The target is a DUF1573 domain-containing protein from Psychroflexus. Its binding site is a face of beta strands and adjoining loops, where an exposed phenylalanine lies among serines, threonines and histidines, bordered by lysines and arginines.

Target sequence: MKNFTFLCFLWFHFITFGQNPEGLSFETSTYDFGIIDSQTKAKAVFKFKNSSNSTIEILKIHGKSHCIKIDSSSLRTYAPKEGGEILISYNTSCKGPIRRTVSVFTSQKEHTITLKLIGKVSE

The starting design is a 64-residue minibinder with two helices: GNPSEYFEGFLRMLEEYLEDFREYLEDFEEKLENGEVNEEDLRDFYDRIEDFYNFLYVLYFYYQ

Modelled complex:
Amino acid sequence: MKNFTFLCFLWFHFITFGQNPEGLSFETSTYDFGIIDSQTKAKAVFKFKNSSNSTIEILKIHGKSHCIKIDSSSLRTYAPKEGGEILISYNTSCKGPIRRTVSVFTSQKEHTITLKLIGKVSE
Amino acid sequence: GNPSEYFEGFLRMLEEYLEDFREYLEDFEEKLENGEVNEEDLRDFYDRIEDFYNFLYVLYFYYQ
Repeated sequence: MKNFTFLCFLWFHFITFGQNPEGLSFETSTYDFGIIDSQTKAKAVFKFKNSSNSTIEILKIHGKSHCIKIDSSSLRTYAPKEGGEILISYNTSCKGPIRRTVSVFTSQKEHTITLKLIGKVSE
Repeated sequence: GNPSEYFEGFLRMLEEYLEDFREYLEDFEEKLENGEVNEEDLRDFYDRIEDFYNFLYVLYFYYQ
């Protein structure tokens, strides 16, 4: 009983997270910084490819804050089979757990993309 | 696409955002209780509150 509910809810959300067989396909949708310190240059690179036969535009990447910087260079169109990267930096003056999501809004509204940063900044 | 796919996408993005925001508030509350909130944390907190309102706005118009 519990295994059925667990599988239906967790696997559906996490297994399909960031997957888009006819859109932007990400190599990973979670970046783990591990345990880092204030001297670490904390940059996450989310590589993707437009695996569809249509041009796709990244319209907005939502989730910036004092601790999260998002490079805007990815806000453009991607031709079929074109690759790209989303670059996200973490401000290591923000100590403690890193648990943040970033929402990627594209021209394909039926395929949602959420990217996650995890880790911890130690003293 | 399919209208039910748009609605499912809307709910998925909203649920993931709200879960992230809840976790953020829990982490911030713990820092506050431990006296560990510094200027960087306060700046980030104000940005996250503003981001919450902006996210709802963006999400609404994106799925219109």

In the binder's first helix, Met13 lies against target Ser103, Phe105 and Thr112, while Glu16 hydrogen-bonds to target Thr114. The second helix gathers Phe55, Val58, Leu59 and Tyr62 around the same target phenylalanine. All structures and outcomes described here come from computation rather than experiment.

## Variant 1: Position 59

The swap under evaluation is leucine 59 to arginine, and the result is predicted to bind far more loosely than the parent sequence, the best design so far. Binder Leu59, in the second helix, rests on target Phe105; with arginine there, no reliable complex emerges. A charged group is probably hard to accommodate in this nonpolar cluster. Leucine stays.

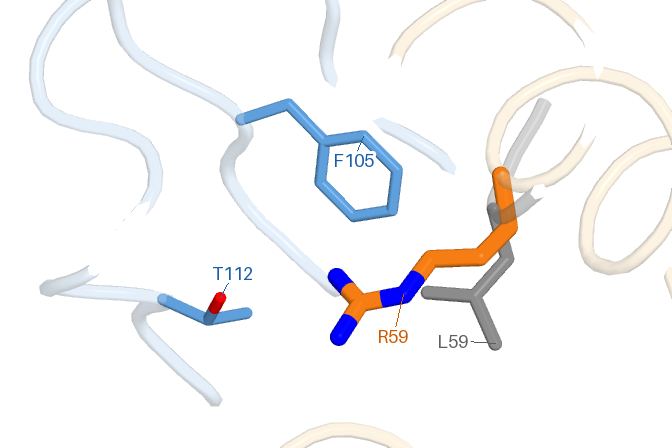
Leucine 59 to arginine, with the old side chain in gray, the new one in orange, and target Phe105 and Thr112 in blue. Here and below, any dashes link polar atoms that lie close in one sampled model; the text counts only contacts that most of the models share.

## Variant 2: Positions 5 and 44

With glutamate 5 to glutamine and aspartate 44 to asparagine included, the binder is expected to outbind the parent sequence. Each swap replaces an acid with its neutral amide. Binder Glu5 only grazes target Glu110, and Gln5 has no lasting partner. Binder Asp44 hydrogen-bonds to the target loop from Ser65 to Cys67 and pairs with target Arg100, whereas Asn44 merely brushes His66 in that loop.

The contacts, mostly losses, do not explain the gain, and neither swap can be credited alone. Both are carried forward.

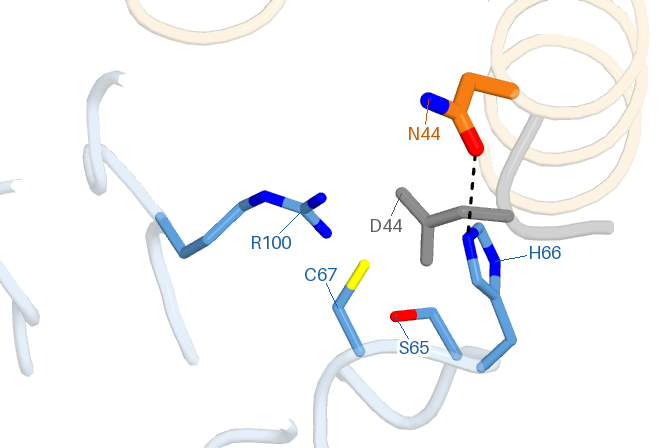
Aspartate 44 to asparagine beside target Ser65, His66, Cys67 and Arg100.

## Variant 3: Position 54

Asparagine 54 to glutamate on the binder sends predicted binding up relative to the parent sequence. Either side chain only skims target His62, but contacts shift elsewhere: binder Tyr17 meets target Thr101 and binder Glu16 gains a backbone hydrogen bond with target Lys116, while binder Leu59 eases away from target Phe105. An added negative charge may suit this lysine-rich surface even without a direct partner. Glu54 joins the parent sequence.

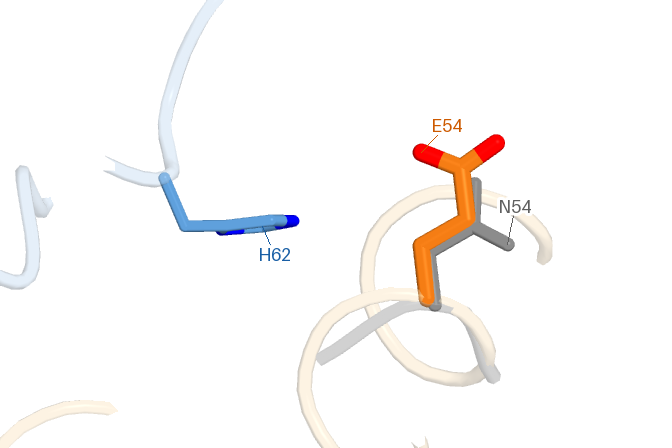
Asparagine 54 to glutamate near target His62, with the old binder laid onto the new pose.

## Variant 4: Positions 5 and 48

Modelling glutamine 5 to arginine with arginine 48 to aspartate places the variant far below the parent sequence. Binder Arg48 sits near the like charge of target Arg100, and Asp48 replaces that encounter with hydrogen bonds to target His66. This looks favorable locally, but the first helix loosens: Arg5 keeps little of Gln5's contact with target Glu110, and binder Glu19 loses its salt bridge to target Lys116. Such losses may outweigh the local gain, and the pair is set aside.

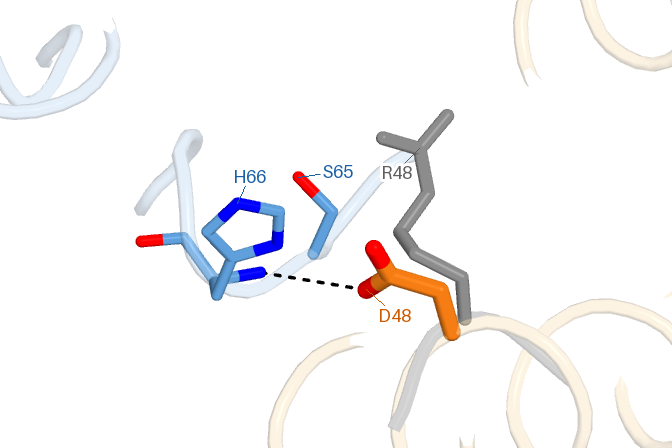
Arginine 48 to aspartate near target Ser65 and His66, with the old binder laid onto the new pose.

## Variant 5: Positions 5, 13, 54 and 62

The takeaway for glutamine 5 to glutamate, methionine 13 to leucine, glutamate 54 to aspartate and tyrosine 62 to isoleucine is that predicted binding deteriorates sharply. No dependable bound arrangement is found. In the parent sequence, Met13 and Tyr62 both touch target Phe105, and Tyr62 also hydrogen-bonds to the backbone of target Thr106. Shorter, branched replacements may fail to reach these partners, although the four effects cannot be separated.

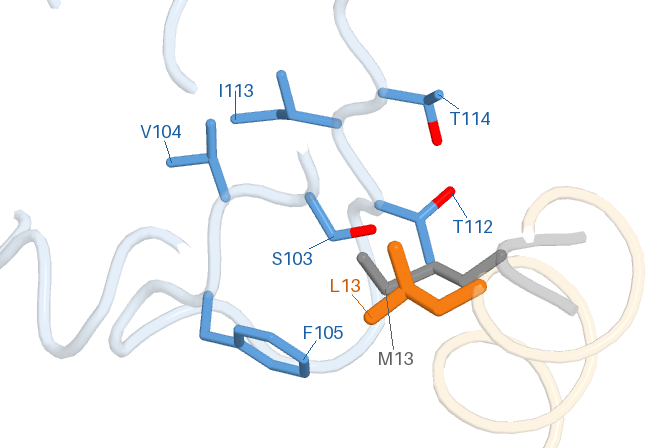
Methionine 13 to leucine over target Ser103, Phe105, Thr112 and Thr114.

## Variant 6: Positions 5, 8, 12 and 54

Owing to glutamine 5 to alanine, glutamate 8 to isoleucine, arginine 12 to glutamate and glutamate 54 to lysine, the modelled complex weakens greatly. The binder can no longer be placed with confidence. Two of its charges are reversed: that of Arg12, which touches target Asn20 and hydrogen-bonds to target Thr112, and that of the recently adopted Glu54. Either reversal could contribute, as could the other swaps.

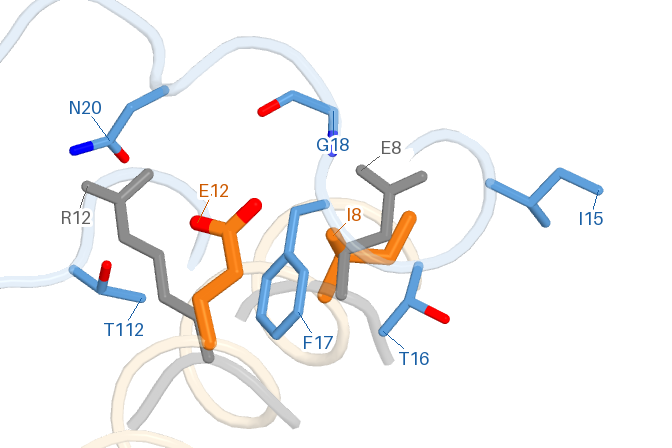
Arginine 12 to glutamate and glutamate 8 to isoleucine near target Phe17, Gly18, Asn20 and Thr112, with the variant laid onto the earlier pose.

## Variant 7: Position 48

Here it is arginine 48 to aspartate alone that is evaluated, and it gives a looser predicted binder than the parent sequence. Binder Asp48 lies against target Ser65 and hydrogen-bonds to target His66, and new salt bridges form nearby. However, binder Phe55 leaves target Ser103, and binder Tyr63 loses its bond to the backbone of target Lys109. Removing the apparent repulsion with target Arg100 seems to cost fit elsewhere in this setting, so the swap is not kept.

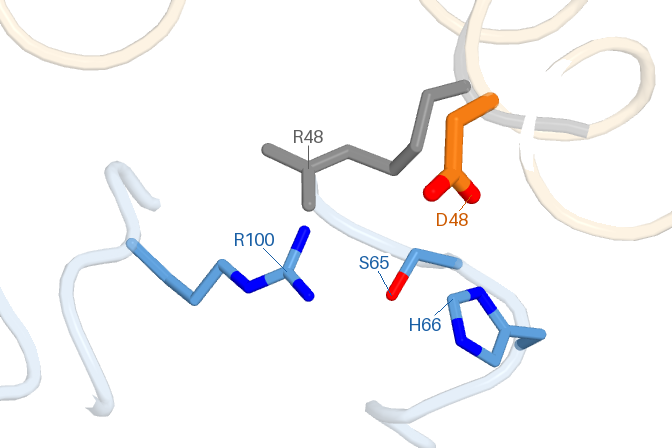
Arginine 48 to aspartate among target Ser65, His66 and Arg100, with the old binder laid onto the new pose.

## Variant 8: Positions 11, 16, 59 and 62

As long as it carries leucine 11 to phenylalanine, glutamate 16 to isoleucine, leucine 59 to lysine and tyrosine 62 to glutamate, the binder is expected to fall far short of the parent sequence. It finds no convincing position on the target. Binder Ile16 cannot reproduce glutamate's hydrogen bond to target Thr114, and two charges arrive beside target Phe105. The lysine recalls the arginine of variant 1, though it is only one possible cause.

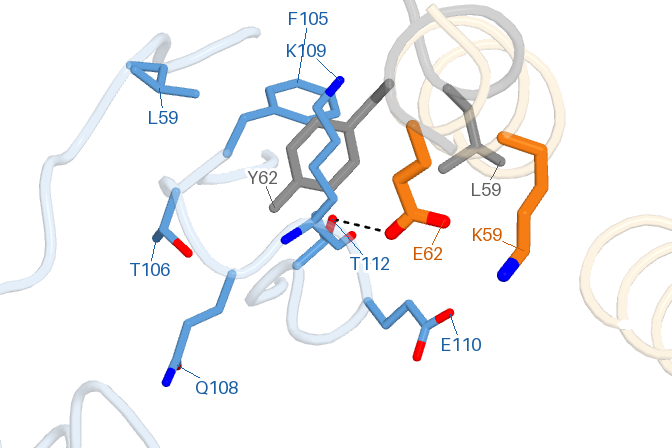
Tyrosine 62 to glutamate and leucine 59 to lysine near target Phe105, Thr106 and Lys109.

## Variant 9: Positions 16, 19, 20 and 62

Glutamate 16 to asparagine, glutamate 19 to arginine, aspartate 20 to tyrosine and tyrosine 62 to glutamate take computed binding steeply down. The bound geometry becomes uncertain. The three first-helix acids all engage target Lys116 in the parent sequence, Glu19 and Asp20 through salt bridges. Losing them plausibly spoils the charge match, but the simultaneous loss of the binder's Tyr62 ring prevents a firm assignment.

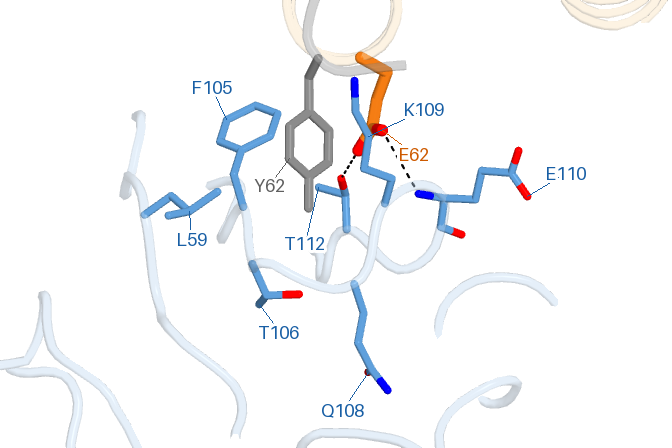
Tyrosine 62 to glutamate beside target Phe105, Thr106 and Lys109.

## Variant 10: Positions 12 and 62

Prediction ranks arginine 12 to methionine with tyrosine 62 to phenylalanine far beneath the parent sequence. No trustworthy complex forms. Both swaps roughly preserve bulk while removing hydrogen-bonding groups: binder Arg12 bonds to target Thr112, and binder Tyr62 to the backbone of target Thr106. This suggests that at least one of those polar groups matters beyond the space it fills.

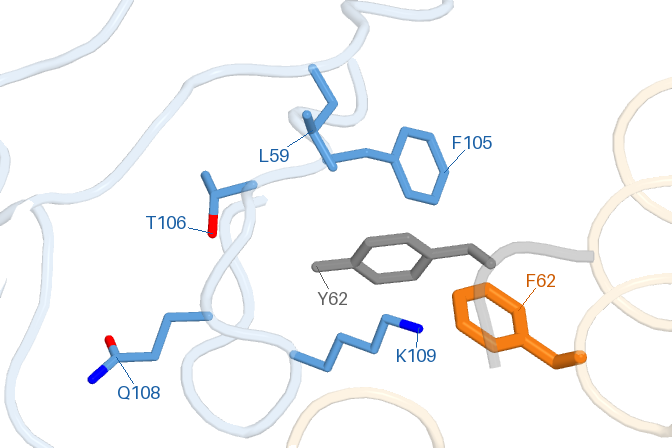
Tyrosine 62 to phenylalanine near target Phe105, Thr106 and Lys109, with the variant laid onto the earlier pose.

## Variant 11: Positions 8 and 58

For glutamate 8 to arginine and valine 58 to isoleucine, the finding is that predicted binding holds steady. Binder position 8 gives up only a glancing contact with target Gly18. Binder Ile58 retains valine's contacts with target Lys60 and Phe105 and extends to target His62. There appears to be room for the extra carbon but no clear reward, and the parent sequence is unchanged.

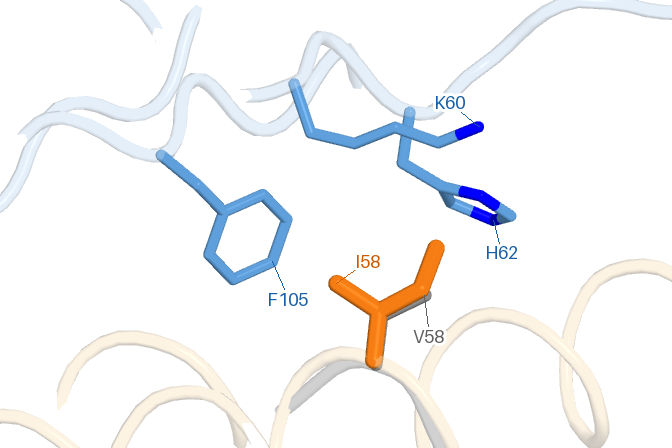
Valine 58 to isoleucine against target Lys60, His62 and Phe105.

## Variant 12: Positions 6, 8, 15 and 63

With tyrosine 6 to leucine, glutamate 8 to valine, glutamate 15 to aspartate and tyrosine 63 to glutamate, the computed complex weakens severely. Binder Leu6 still lies against target Lys109 and Glu110, but Val8 and Asp15 lack stable partners, the latter losing target Phe17. Binder Tyr63 both rests on target Lys109 and bonds to its backbone, whereas Glu63 hardly reaches it. An opposite charge seems a poor substitute for that fit, though the outcome belongs to all four swaps.

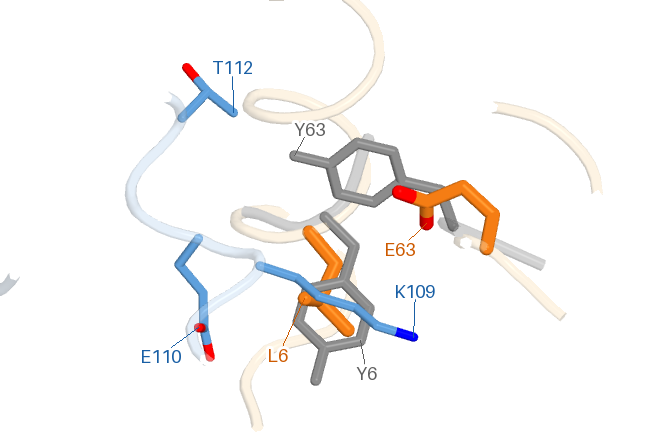
Tyrosine 6 to leucine and tyrosine 63 to glutamate around target Lys109, Glu110 and Thr112.

## Variant 13: Positions 9 and 17

Under evaluation are glycine 9 to tyrosine and tyrosine 17 to serine, which yield a much looser predicted binder than the parent sequence. Its placement is unresolved. Binder Gly9 lies just within reach of target Thr112, so a large ring there may crowd the strand. Serine at binder position 17, conversely, removes the ring that rests on target Thr101. Crowding, a gap or both could be responsible.

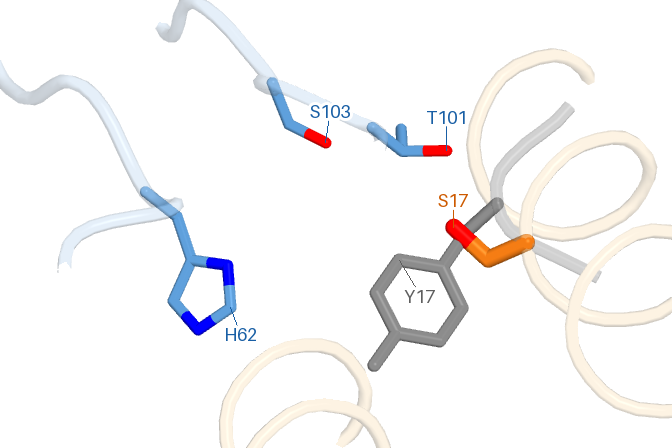
Tyrosine 17 to serine near target His62, Thr101 and Ser103, with the variant laid onto the earlier pose.

## Variant 14: Positions 16 and 19

When glutamate 16 to lysine and glutamate 19 to arginine are included, the binder is expected to underperform the parent sequence by a wide margin. No credible binding mode remains. Binder Glu16 normally bonds to target Thr114, and binder Glu19 pairs with target Lys116. Two positive side chains probably repel that lysine. Because binder Tyr62 is untouched, this makes a clearer case for the acidic patch than variant 9 does.

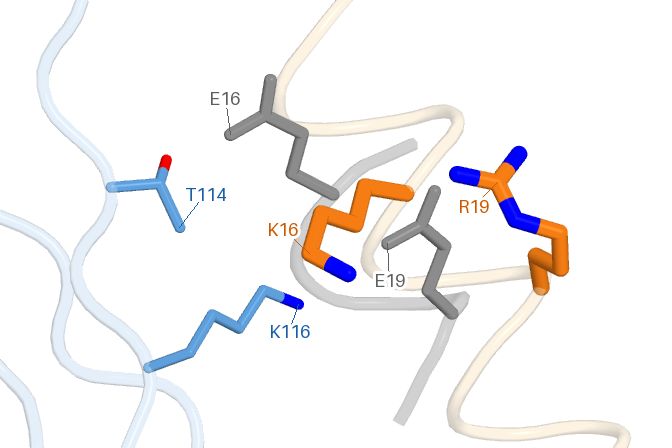
Glutamate 16 to lysine and glutamate 19 to arginine opposite target Thr114 and Lys116, with the variant laid onto the earlier pose.

## Variant 15: Position 12

Arginine 12 to lysine on the binder leaves predicted binding flat, and arginine is retained. Lys12 keeps the charge but only grazes target Thr112, without arginine's hydrogen bond there or its contact with target Asn20. Those contacts therefore seem dispensable. By inference, the loss in variant 10 more likely reflects the missing charge at binder position 12 or the missing hydroxyl of binder Tyr62.

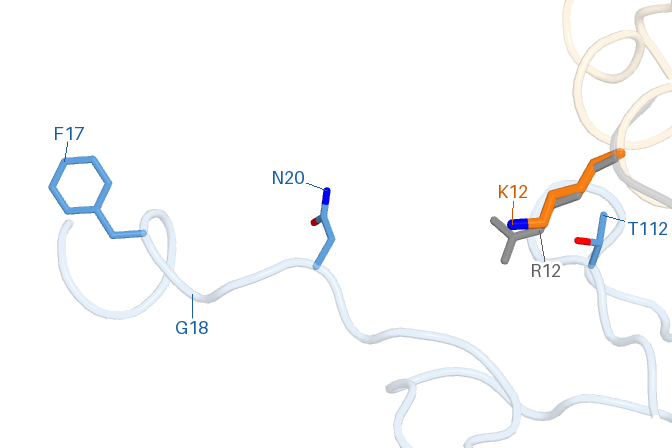
Arginine 12 to lysine near target Phe17, Gly18, Asn20 and Thr112.

## Variant 16: Positions 5, 20, 24 and 48

Modelling glutamine 5 to arginine, aspartate 20 to valine, tyrosine 24 to asparagine and arginine 48 to aspartate places the variant above the parent sequence. Binder Val20 exchanges aspartate's polar bonds to target Thr101 and Lys116 for a seat against target Arg99, Arg100 and Lys116, whose long side chains offer nonpolar surface. Binder Asn24 hydrogen-bonds to the backbone and side chain of target Arg99, where Tyr24 has no regular contact. Binder Asp48 now forms a salt bridge with target Arg100, and binder Arg5 adds a hydrogen bond to target Asn20.

This design differs from variant 4 only at positions 20 and 24, so those two swaps together turn a large loss into a gain. They may let the helices settle where Asp48 can reach its partner. All four swaps are carried forward.

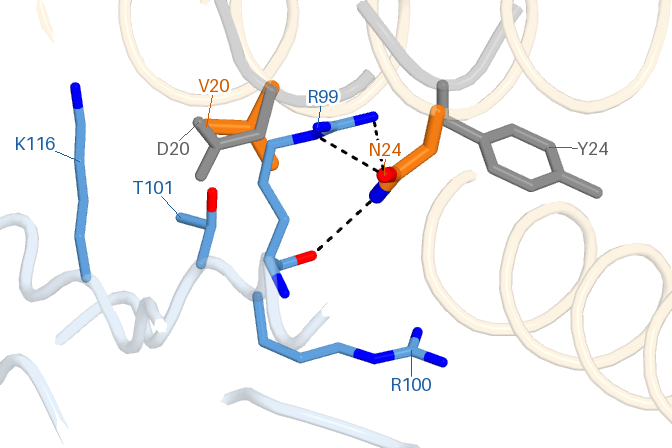
Aspartate 20 to valine and tyrosine 24 to asparagine beside target Arg99, Arg100, Thr101 and Lys116.

## Variant 17: Positions 6, 50, 54 and 55

The upshot of tyrosine 6 to phenylalanine, glutamate 50 to alanine, glutamate 54 to isoleucine and phenylalanine 55 to leucine is that predicted binding deteriorates greatly. No well-defined complex results. In the new parent sequence, Glu54 forms a salt bridge with target Lys64, and Phe55 spans target His62, Ser103 and Phe105. Losing the charge and the broad ring could explain the decline, but neither loss is tested alone.

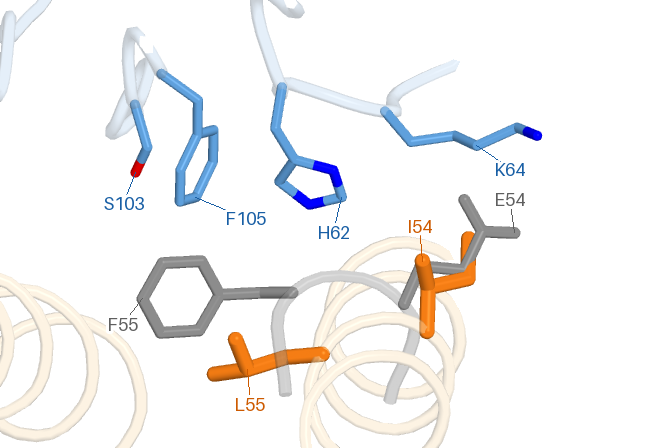
Phenylalanine 55 to leucine and glutamate 54 to isoleucine near target His62, Lys64, Ser103 and Phe105, with the variant laid onto the earlier pose.

## Variant 18: Positions 5 and 24

Owing to arginine 5 to lysine and asparagine 24 to tyrosine, the complex is predicted to weaken. Binder Lys5 still touches target Glu110 but lacks the bond to target Asn20. The restored binder Tyr24 scarcely meets target Arg99, and neighboring Glu23 loses its backbone hydrogen bond with that residue. New contacts near the target's amino terminus apparently do not compensate. The result supports a role for Asn24 without isolating it.

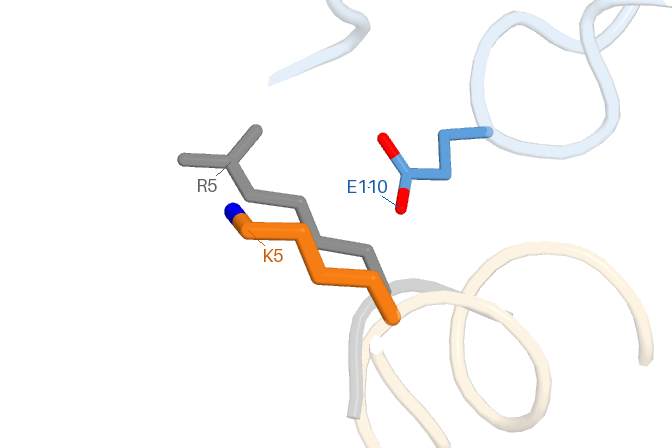
Arginine 5 to lysine beside target Glu110, with the old binder laid onto the new pose.

## Variant 19: Positions 23 and 54

The swaps evaluated are glutamate 23 to tyrosine and glutamate 54 to tryptophan, and the binder is predicted to hold about as tightly as the parent sequence. Binder Tyr23 lies against target Arg99 without the former salt bridge, and binder Trp54 gives up target Lys64 for a light touch on target His62. New bonds, from binder Arg5 to target Glu110 and from the binder's Phe55 backbone to target His62, may offset these losses. Neither acid appears indispensable here, but the swaps are not adopted.

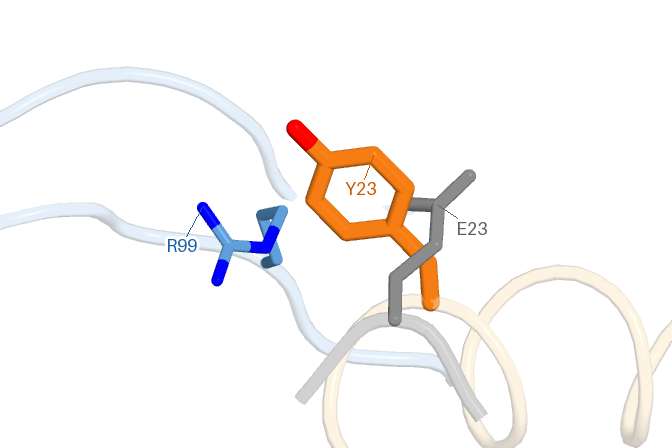
Glutamate 23 to tyrosine against target Arg99.

## The resulting design

The best design overall is variant 16: GNPSRYFEGFLRMLEEYLEVFRENLEDFEEKLENGEVNEEDLRNFYDDIEDFYEFLYVLYFYYQ

It differs from the starting design in carrying Arg5, Val20, Asn24, Asn44, Asp48 and Glu54. It is predicted to bind far better, and its interface is modelled with confidence.

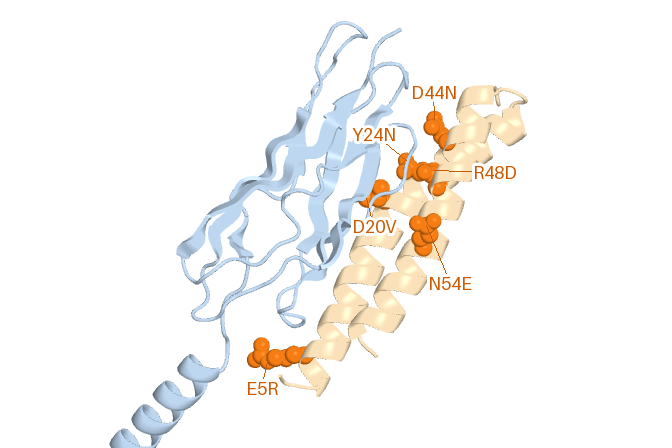
The final complex, with the target in pale blue, the binder in pale orange, and side chains that differ from the start as orange spheres.

The predictions favor a nonpolar center around target Phe105, supplied by binder Met13, Phe55, Val58 and Tyr62, with isoleucine tolerated at 58 and leucine preferred to arginine at 59. Tyrosines suit binder positions 62 and 63, where they combine ring contacts with hydrogen bonds to the target backbone at Thr106 and Lys109.

Around that center, they favor acidic and polar groups facing the target's largely basic rim. Binder Glu16 and Glu19 meet target Thr114 and Lys116, while binder Asp47, Asp51 and Glu54 follow the target stretch from His62 to His66. Target Arg99 and Arg100 are best served by a combination on the binder: a compact nonpolar residue at 20, an amide at 24, and acids at 27 and 48.

The predictions disfavor charges beside target Phe105, positive residues opposite target Lys116, and binder Asp48 without the accompanying swaps at 20 and 24. Every variant that replaces binder Tyr17, Phe55, Tyr62 or Tyr63 also fares far worse, although always alongside other swaps, so keeping those aromatic residues is the cautious choice.